# Antibody loops against a ribonuclease P protein

The target was the ribonuclease P protein component from Chloroflexota: MRGEQYLTKNKQYEAVYHNGNYQAGKELVFRILPNGLDFSRCGIVVSRNVGKAVVRNKVKRRVREILGKITLHPGFDIVVIARASAAEAKYSEIKKTAEDILLRAGLLAGEYEGSSSKTD

The starting antibody Fv, numbered sequentially along each chain, was: VH: QVQLVQSGAEVKKPGASVKLSCKASGYTSTRLAIHWVRQAPGQSLEWLGWIIPKTGSTQYSQKFQDRVTITRDTSARTSYMELSSLRSGDTAVYFCAREDPGIPLGIPAYWGKGTLVTVSS VL: DIQMTQSPDSLAVSLGERATINCKSSQSEVDGIPVNPAVAWYQQKPGQPPKVLIYWTSNRYSGVPDRFSASGSGTDFTLTISSLQAADVAVYYCHQNFNGIETFGQGTKVEIK

The two are predicted to dock like this:
Amino acid sequence: MRGEQYLTKNKQYEAVYHNGNYQAGKELVFRILPNGLDFSRCGIVVSRNVGKAVVRNKVKRRVREILGKITLHPGFDIVVIARASAAEAKYSEIKKTAEDILLRAGLLAGEYEGSSSKTD
Amino acid sequence: QVQLVQSGAEVKKPGASVKLSCKASGYTSTRLAIHWVRQAPGQSLEWLGWIIPKTGSTQYSQKFQDRVTITRDTSARTSYMELSSLRSGDTAVYFCAREDPGIPLGIPAYWGKGTLVTVSS
Amino acid sequence: DIQMTQSPDSLAVSLGERATINCKSSQSEVDGIPVNPAVAWYQQKPGQPPKVLIYWTSNRYSGVPDRFSASGSGTDFTLTISSLQAADVAVYYCHQNFNGIETFGQGTKVEIK
């Protein structure tokens, strides 16, 4: 994800947190809200029960890194919330949870996945 | 334009199991979930579960989770649904359906024609 | 699982008139967190599998005529057919997705009066 595609204002986070559709896995919760734009924006929240500031910053950095490698379907504001179990999880486990949620939510973009005639 | 080809009609006795198949004609994405949905004669639609072929990840309806197993064979582009401990109330048409990548928060969009399962003694 | 309850169970509407179908979800919150299910609407004609009309509350699926519209928030959702045509005689289902769990409403049969 590009830097300008992040949620930066408290009002944006509040709207998504309270109005977005809820999708949860072991280490992460996603709140997903249509935004009416031609691009998507992400915000990352680390729950206070994840640990002390050093632990929370490490978790936040890992989640940002995972999300930065993903192309999202346009038109959504997304808040990703790290749960307490994220502190104890391996990077690969958090990555799998994020990818599983995004796959089942249909938010992974940039491929013609619905066409049966597409090969290679 | 994916066509989903479902296995033929089944007649089963109470207590038995049935395993139905759903094969995509041609190439299809393994990232898109395959859903299984049933409809008893004259009744509403009941969602059974989905599987994401790429990962094997599944989700099941609470009502059916103890009796349904959804699996896949990605090389064969086929999903299977097995329902165990059959009873007369399981008589229904069983549909498979695939998601459309153009629809966020995936839902069953491309449907097979369905397979009739009749459970009678 | 969230339950979806449609009303009415059946509806007879004169050709060219407006048909309105309501759908209500059983929960507004889980542990104090608003649910906000993603709601879809399906049309099913006899002997056919269902077809998508609306996804994520109000978005019309490709090829669906403009006379179909939908809205809703919280627990209350509505499908509207602004000018009923003969081709619209069918059973209509609302459908929700919440945390990967999906459920259908019981269906609403729409007929020409």
């Amino acid at each position: 994800m590009r830097g300008e595609q992040y949620l930066t204002k408290n009002k944006q986070y509040e709207a998504v947190y309270h109005n977005g559709n809820y999708q949860a896995g072991k280490e992460l919760v996603f709140r997903i809200l249509p935004n009416g734009l031609d691009f998507s924006r992400c915000g990352i929240v680390v729950s206070r029960n994840v640990g002390k500031a050093v632990v929370r910053n490490k978790v936040k950095r890992r989640v940002r890194e995972i999300l930065g490698k993903i192309t999202l379907h346009p038109g959504f504001d997304i808040v990703v919330i790290a749960r307490a179990s994220a502190a104890e999880a391996k990077y690969s486990e958090i990555k799998k949870t994020a990818e599983d949620i995004l796959l089942r939510a249909g938010l992974l973009a940039g491929e013609y996945e619905g066409s049966s005639s597409k090969t290679d | 334009q994916v066509q989903l080809v479902q296995s033929g009609a089944e007649v089963k006795k109470p207590g038995a199991s049935v395993k139905l198949s759903c094969k995509a004609s041609g190439y299809t994405s393994t990232r898109l979930a395959i859903h299984w949905v049933r409809q008893a004669p004259g009744q509403s639609l009941e969602w059974l579960g989905w599987i994401i072929p790429k990962t094997g990840s599944t989700q099941y309806s609470q009502k059916f989770q103890d009796r349904v197993t959804i699996t896949r064979d990605t090389s064969a582009r086929t999903s299977y649904m097995e329902l165990s401990s059959l009873r007369s109330g399981d008589t229904a048409v069983y549909f498979c359906a695939r998601e459309d990548p153009g629809i966020p928060l995936g839902i069953p969009a491309y449907w097979g024609k369905g397979t009739l399962v009749t459970v009678s003694s | 699982d969230i339950q979806m309850t449609q009303s009415p169970d059946s509806l007879a509407v004169s050709l060219g008139e407006r048909a309105t179908i309501n759908c209500k979800s059983s929960q507004s919150e889980v542990d104090g967190i608003p649910v906000n299910p993603a709601v879809a609407w399906y049309q099913q004609k006899p002997g056919q599998p269902p077809k998508v009309l609306i996804y994520w509350t109000s978005n019309r699926y490709s090829g669906v005529p403009d006379r179909f519209s939908a809205s809703g928030s919280g627990t209350d959702f509505t499908l509207t057919i602004s000018s009923l045509q003969a081709a619209d005689v069918a059973v209509y289902y609302c459908h929700q997705n919440f945390n990967g769990i999906e459920t259908f409403g019981q269906g609403t049969k729409v007929e020409i009066k």

Nothing was measured in a laboratory: all structures were computed, and each effect was judged from the predicted interface.

## The heavy-chain loops

Round 1 replaced heavy Gly106, in CDR-H3, with Asp, and this was predicted to be very harmful. The glycine had only grazed target Arg104, Ala105 and Gly106, yet with aspartate the model found no reliable binding arrangement. The site may have lacked room for a charged side chain, or the loop may have needed a backbone shape that glycine permits. The starting design remained the reference, the best so far and the basis for the next round.

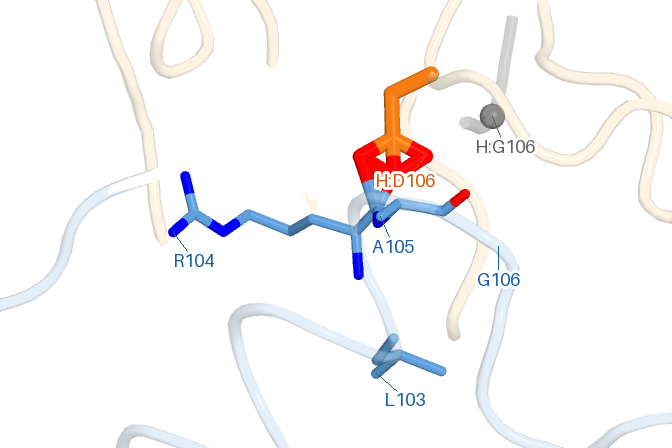
Heavy Gly106 to Asp beside target Leu103, Arg104, Ala105 and Gly106, with the old side chain gray, the new one orange and the target blue. In every panel, a dashed line is a polar contact in that particular model; some don't hold up in repeat predictions, and the text doesn't count them.

In round 2, heavy Gly26 to Ser in CDR-H1 was predicted to be harmless, making no real difference. Neither residue held a steady target contact. Heavy Thr30 gained a hydrogen bond to target Glu113, while light Pro34 lost touch with target His18. Like every replacement that merely matched the reference, it was not kept.

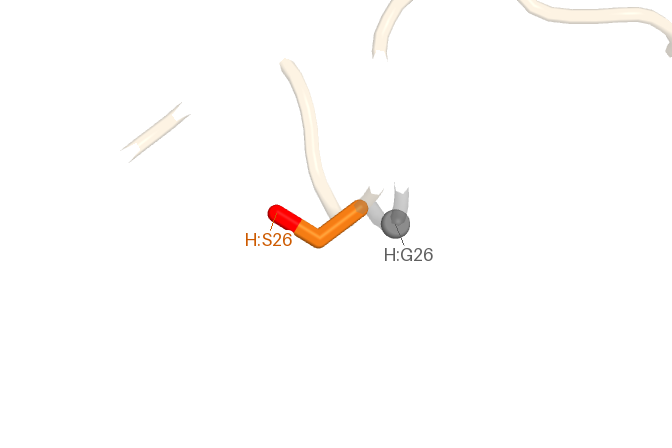
Heavy Gly26 to Ser, with the old binder overlaid on the new pose and no target residue near enough to draw.

Round 3 combined heavy Arg31 to Ser in CDR-H1 with heavy Pro101 to Arg in CDR-H3, a pair predicted to be neutral. Arg31 had rested against target Leu103, and Pro101 against target Gly114. Both new residues instead hydrogen-bonded to target Glu111, and Arg101 also met target Tyr112. Heavy Lys54 added a salt bridge to Glu111. These polar gains may simply have offset the lost packing.

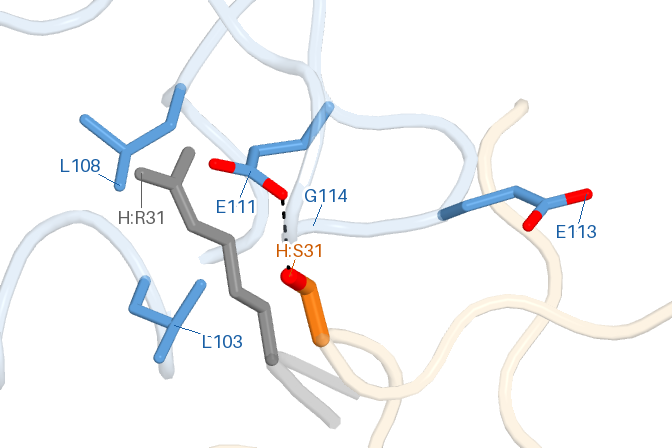
Heavy Arg31 to Ser with target Leu103, Leu108, Glu111, Glu113 and Gly114.

For round 4, heavy Tyr27 to Arg in CDR-H1 and light Val35 to Ile in CDR-L1 were together predicted to be harmless, with no gain. Heavy position 27 traded Lys118 and Thr119, near the end of the target's C-terminal tail, for Tyr112. Light Val35 had brushed target Gly20 to Tyr22 and Arg31, whereas the isoleucine found no steady partner. The exchange of light contacts apparently left the interface no better off.

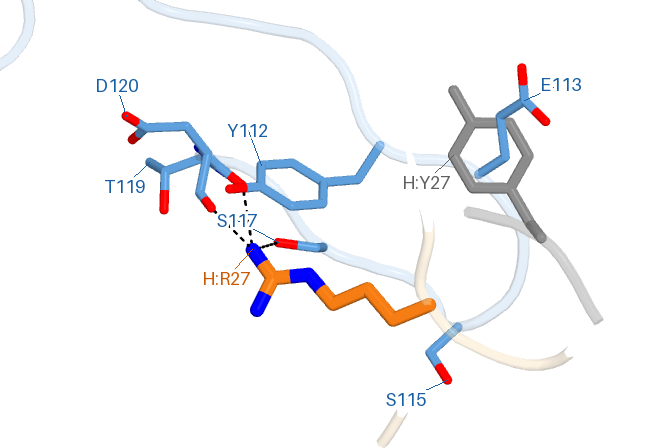
Heavy Tyr27 to Arg near target Tyr112, Glu113 and Ser115, with the old binder overlaid on the new pose.

Round 5 tested heavy Leu105 to Arg in CDR-H3, and the predicted effect was severely harmful. The leucine had nestled against target Asn21, Gln23 and Ala105, with a backbone hydrogen bond to Ala105. With arginine, no trustworthy pose emerged. A long, charged side chain probably could not settle into a site suited to a compact nonpolar one.

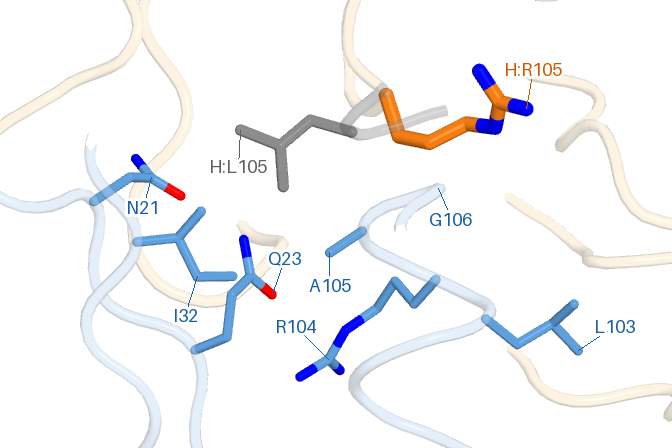
Heavy Leu105 to Arg among target Asn21, Gln23, Ile32, Arg104 and Ala105.

Heavy Tyr27 to Trp, in round 6, was predicted to leave binding essentially unchanged. The larger ring lost the contacts with target Lys118 and Thr119 and found no others, which suggested that the far end of the tail contributed little. Heavy Gly106 gained a backbone hydrogen bond to target Arg104, while CDR-L3 lost bonds to target Gln23 and Arg104.

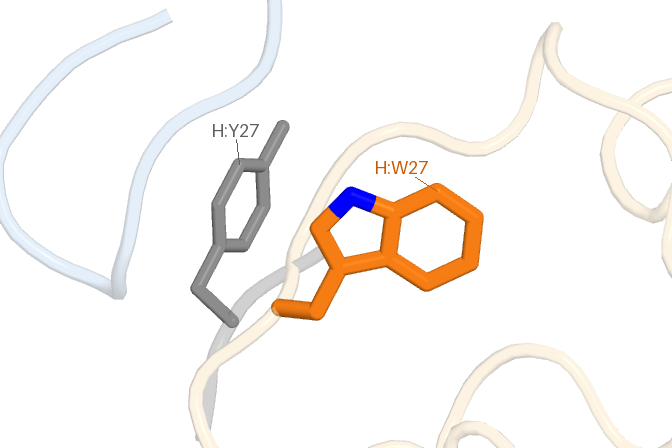
Heavy Tyr27 to Trp, with the old binder overlaid on the new pose and no target residue within drawing range.

## CDR-L1 beside target Tyr22

Round 7 shortened light Ile33 to Val, a replacement predicted to be harmless but no improvement. Valine, also branched and nonpolar, lay against target Tyr22 as isoleucine had, so the extra carbon seemed unimportant. Small losses at target His18 and Asn19 accompanied a new contact between heavy Ser29 and target Tyr112.

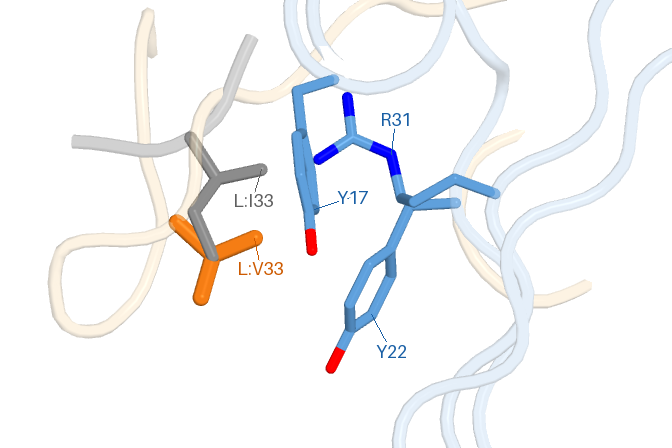
Light Ile33 to Val with target Tyr17, Tyr22 and Arg31.

## CDR-H1, the target's tail and the CDR3 loops

Round 8 paired heavy Tyr27 to Arg with heavy Leu32 to Arg, and was predicted to be helpful. Arg27 left target Lys118 and Thr119 to lie against Tyr112 and form a backbone hydrogen bond with Ser115. Arg32 reached target Gly106, where leucine had made no steady contact. Between them, heavy Thr28 and Thr30 bonded backbone to backbone with target Glu113 and Glu111, respectively, so the loop ran alongside the tail much like a paired strand. Arg27 had brought no gain in round 4, which pointed to Arg32 or the combination, although Arg32 was never tested alone. This design became the reference.

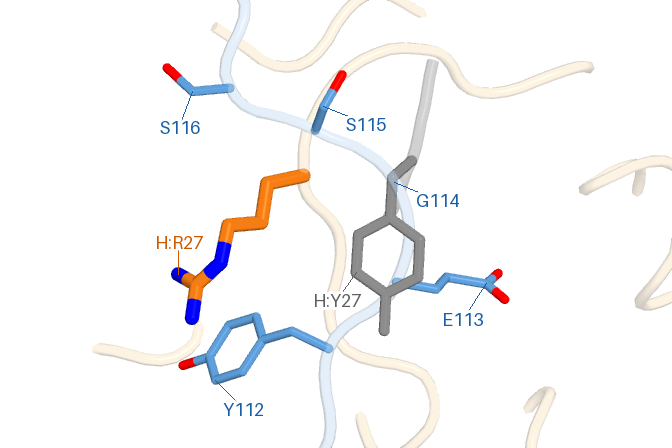
Heavy Tyr27 to Arg beside target Tyr112 through Ser116, with the old binder overlaid on the new pose.

In round 9, heavy Arg32 to Gln with heavy Leu105 to Ile was predicted to be harmful. Glutamine gave up target Gly106 and only skimmed Leu108. Isoleucine kept the contacts with target Ala105 and added Asn21 and Ile32. Heavy Thr30 lost a hydrogen bond to the target Glu111 backbone, and heavy framework Arg77 lost its salt bridge to target Glu113. A loosened hold on the tail was a plausible cause, but the two replacements could not be separated.

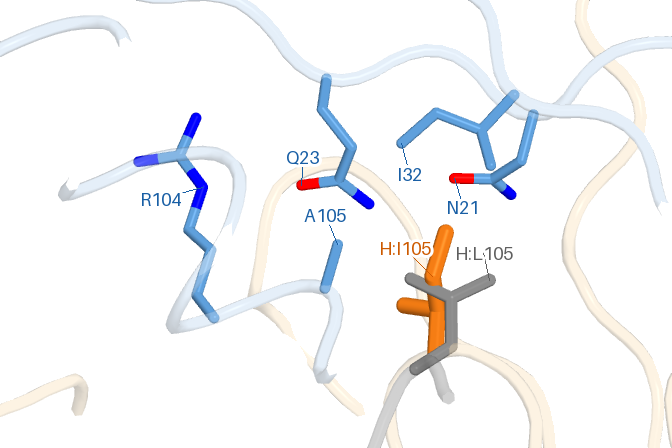
Heavy Leu105 to Ile among target Asn21, Gln23, Ile32, Arg104 and Ala105.

A harmful effect was predicted in round 10 for heavy Ser29 to Tyr. The serine had hydrogen-bonded to the backbone of target Glu111 and touched Tyr112, and tyrosine did neither. Heavy Thr30 and Arg31 also lost their bonds to the tail's backbone. The bulky ring probably prevented the close approach that these bonds required.

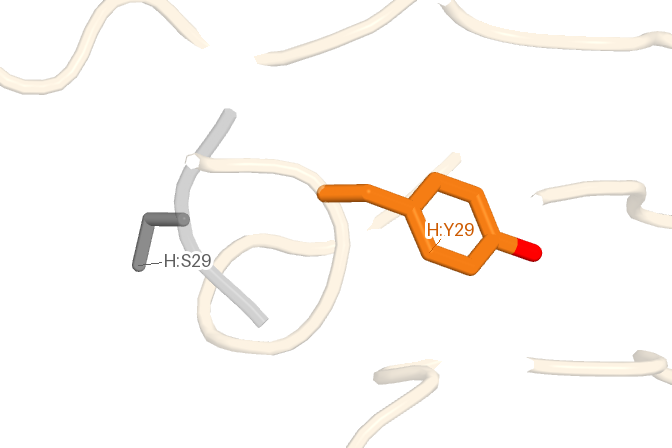
Heavy Ser29 to Tyr, with the old binder overlaid on the new pose and no target residue close enough to show.

Round 11 brought heavy Arg31 to His together with heavy Pro104 to Glu in CDR-H3, and the pair was predicted to be harmful. Histidine still touched target Leu103 and Gly110 and bonded to the Glu111 backbone, but it lacked arginine's salt bridge to Glu111 and hydrogen bond to Ala109. Glu104 kept proline's contact with target Phe76 but not with His73, and set a charge beside an aromatic ring. Either change could have been responsible. Serine at heavy position 31 had been tolerated in round 3, though before the tail pairing formed.

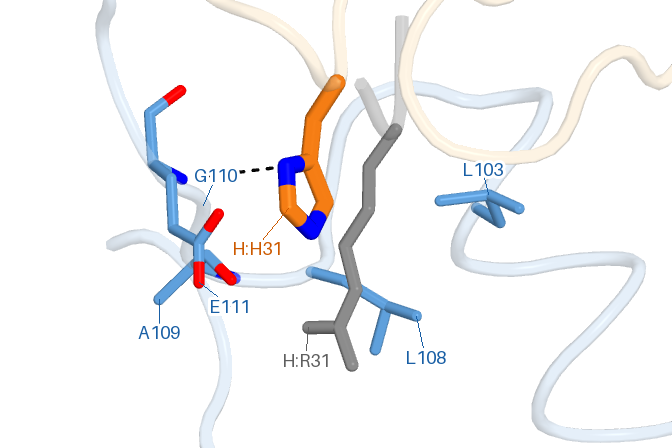
Heavy Arg31 to His with target Leu103 and Leu108 through Glu111.

Round 12 made two replacements, heavy Ser29 to Arg and light Asn97 to Arg in CDR-L3, which were predicted to be harmful together. Arg29 still touched target Tyr112 but lost serine's bond to the Glu111 backbone, and the salt bridge from heavy Arg77 to target Glu113 disappeared. Light Arg97 exchanged hydrogen bonds with target Asn21 and Gln23 for one to the Arg104 backbone. The result fitted a preference for a small residue at heavy position 29, without isolating it.

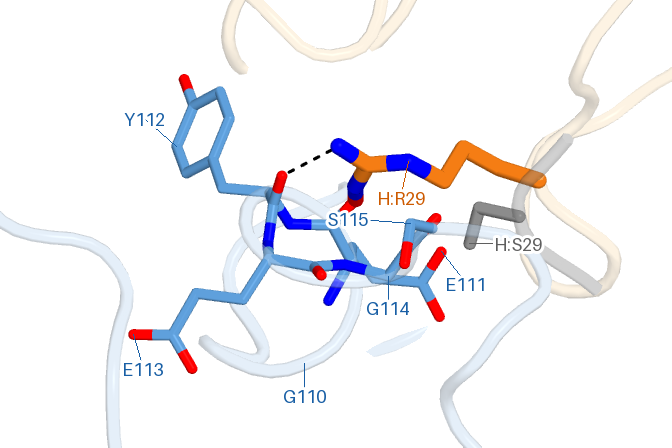
Heavy Ser29 to Arg beside target Gly110 through Ser115.

Heavy Thr28 to Ile and light Asn97 to Gly, combined in round 13, were predicted to be very harmful. Ile28 lost the backbone pairing with target Glu113, while heavy Arg27 let go of target Tyr112 and heavy Thr30 of target Glu111. Light Gly97 only faintly met target Gln23, where asparagine had bonded to both Asn21 and Gln23. The size of the loss may have reflected two separate parts of the interface weakening at once.

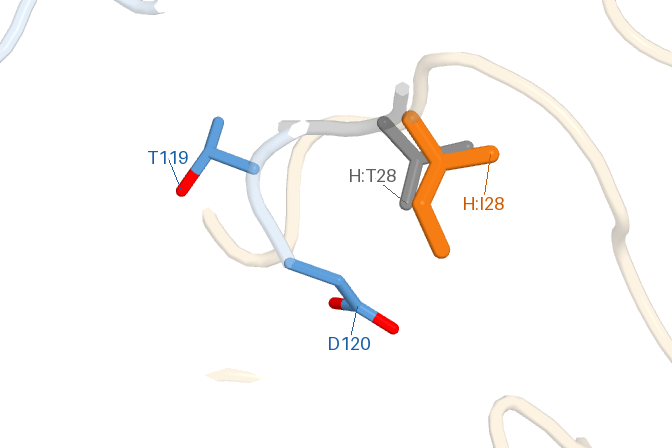
Heavy Thr28 to Ile near target Thr119 and Asp120, with the old binder overlaid on the new pose.

## The light-chain loops and the Tyr22 strand

In round 14, light Ile33 to Gly was predicted to be helpful. Isoleucine had leaned on target Tyr22, whereas glycine merely grazed target Tyr17 and Arg31. Light Val30 and Asp31 now met Tyr22 instead, the aspartate with a hydrogen bond. Since valine had made no difference at this position, removing the branched side chain altogether probably let the loop resettle around the ring. The gain came even though light Asn97 lost its bonds to target Asn21 and Gln23, and light Trp56 its contact with target Phe76. Gly33 was carried into the new reference.

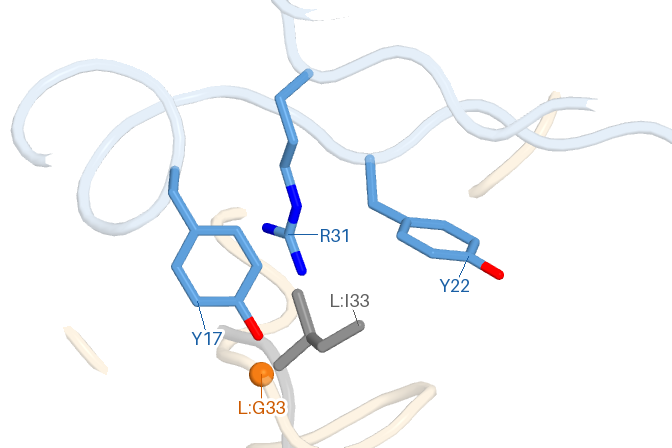
Light Ile33 to Gly with target Tyr17, Tyr22 and Arg31.

Round 15 joined light Gly32 to Leu in CDR-L1 with light Phe98 to Arg in CDR-L3, and the prediction was strongly harmful. Gly32 had hardly reached target Tyr17, while leucine touched target Val29 and bonded through its backbone to Tyr17 and Arg31. Arg98, however, kept only a trace of phenylalanine's contact with target Tyr22, and light Asp31 also stopped resting against that ring. Poorer packing around Tyr22 was a likely explanation, though neither replacement was tested alone.

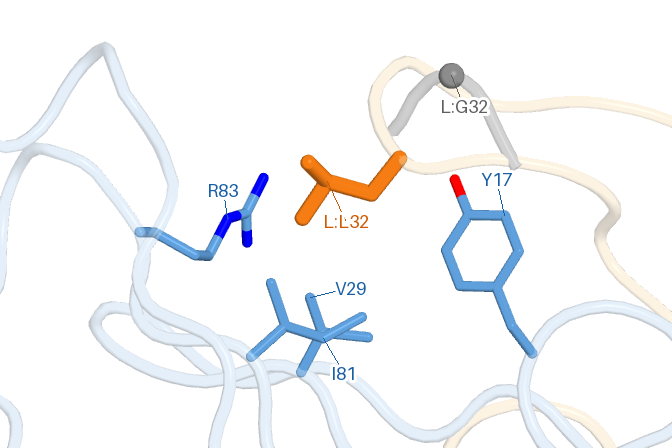
Light Gly32 to Leu near target Tyr17, Val29, Ile81 and Arg83, with the old binder overlaid on the new pose.

For round 16, light Gly32 to Glu with light Val35 to Ile was predicted to be helpful. Unlike the glycine, Glu32 formed a salt bridge with target Arg83, lay against and hydrogen-bonded to target Tyr22, and bonded through its backbone to target Arg31. Ile35 turned a glancing contact into a backbone hydrogen bond with Tyr22. Light Asp31 lost its bond to that residue, and heavy Ile52 its contact with target Arg104. An acidic side chain suited the nearby arginine, and Ile35 had brought no gain in round 4, but that earlier setting differed, so the credit stayed with the pair. Both were kept.

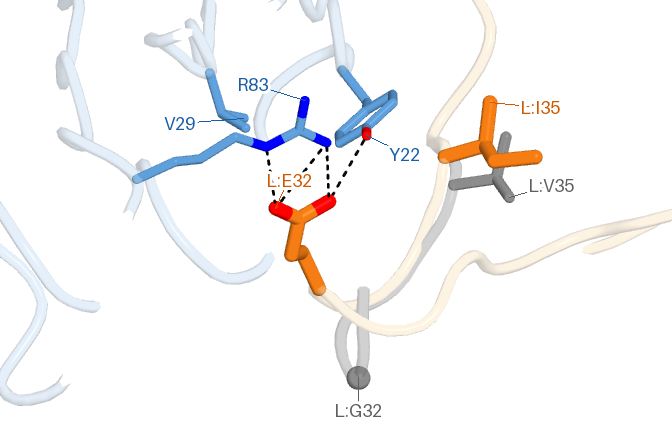
Light Gly32 to Glu and light Val35 to Ile with target Tyr22, Val29 and Arg83.

## The whole interface

The round 16 design was the best overall, with a confidently modelled interface predicted to be far better than the starting one. It carried heavy Tyr27 to Arg and Leu32 to Arg, along with light Gly32 to Glu, Ile33 to Gly and Val35 to Ile.

Its sequence was: VH: QVQLVQSGAEVKKPGASVKLSCKASGRTSTRRAIHWVRQAPGQSLEWLGWIIPKTGSTQYSQKFQDRVTITRDTSARTSYMELSSLRSGDTAVYFCAREDPGIPLGIPAYWGKGTLVTVSS VL: DIQMTQSPDSLAVSLGERATINCKSSQSEVDEGPINPAVAWYQQKPGQPPKVLIYWTSNRYSGVPDRFSASGSGTDFTLTISSLQAADVAVYYCHQNFNGIETFGQGTKVEIK

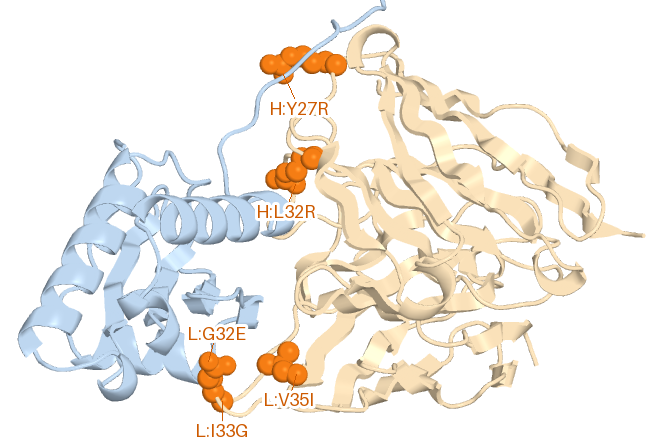
The final complex, with the target pale blue, the binder pale orange and side chains that differ from the start as orange spheres.

Along the target's tail, the predictions favored close backbone pairing by CDR-H1, with small polar residues at heavy Thr28, Ser29 and Thr30 flanked by Arg27 and Arg32. Basic side chains at heavy Arg31, Lys54 and Arg77 complemented target Glu111 and Glu113. Near target Ala105 and Phe76, the favored residues were nonpolar heavy Leu105 and Pro104, followed by glycine at heavy position 106.

Around target Tyr22, the predictions favored aromatic light Phe98, glycine at light position 33, and Ile35 together with an acidic Glu32 reaching target Arg83. Light Asn36 supplied polar contacts with target His18 through Asn21, and light Trp56 covered target Ile32, Pro34 and Phe76.

The clearest things to avoid were charged residues at heavy positions 105 and 106 and a bulky one at heavy position 29. More tentatively, the predictions argued against any replacement that pulled CDR-H1 off the tail or stripped packing from target Tyr22.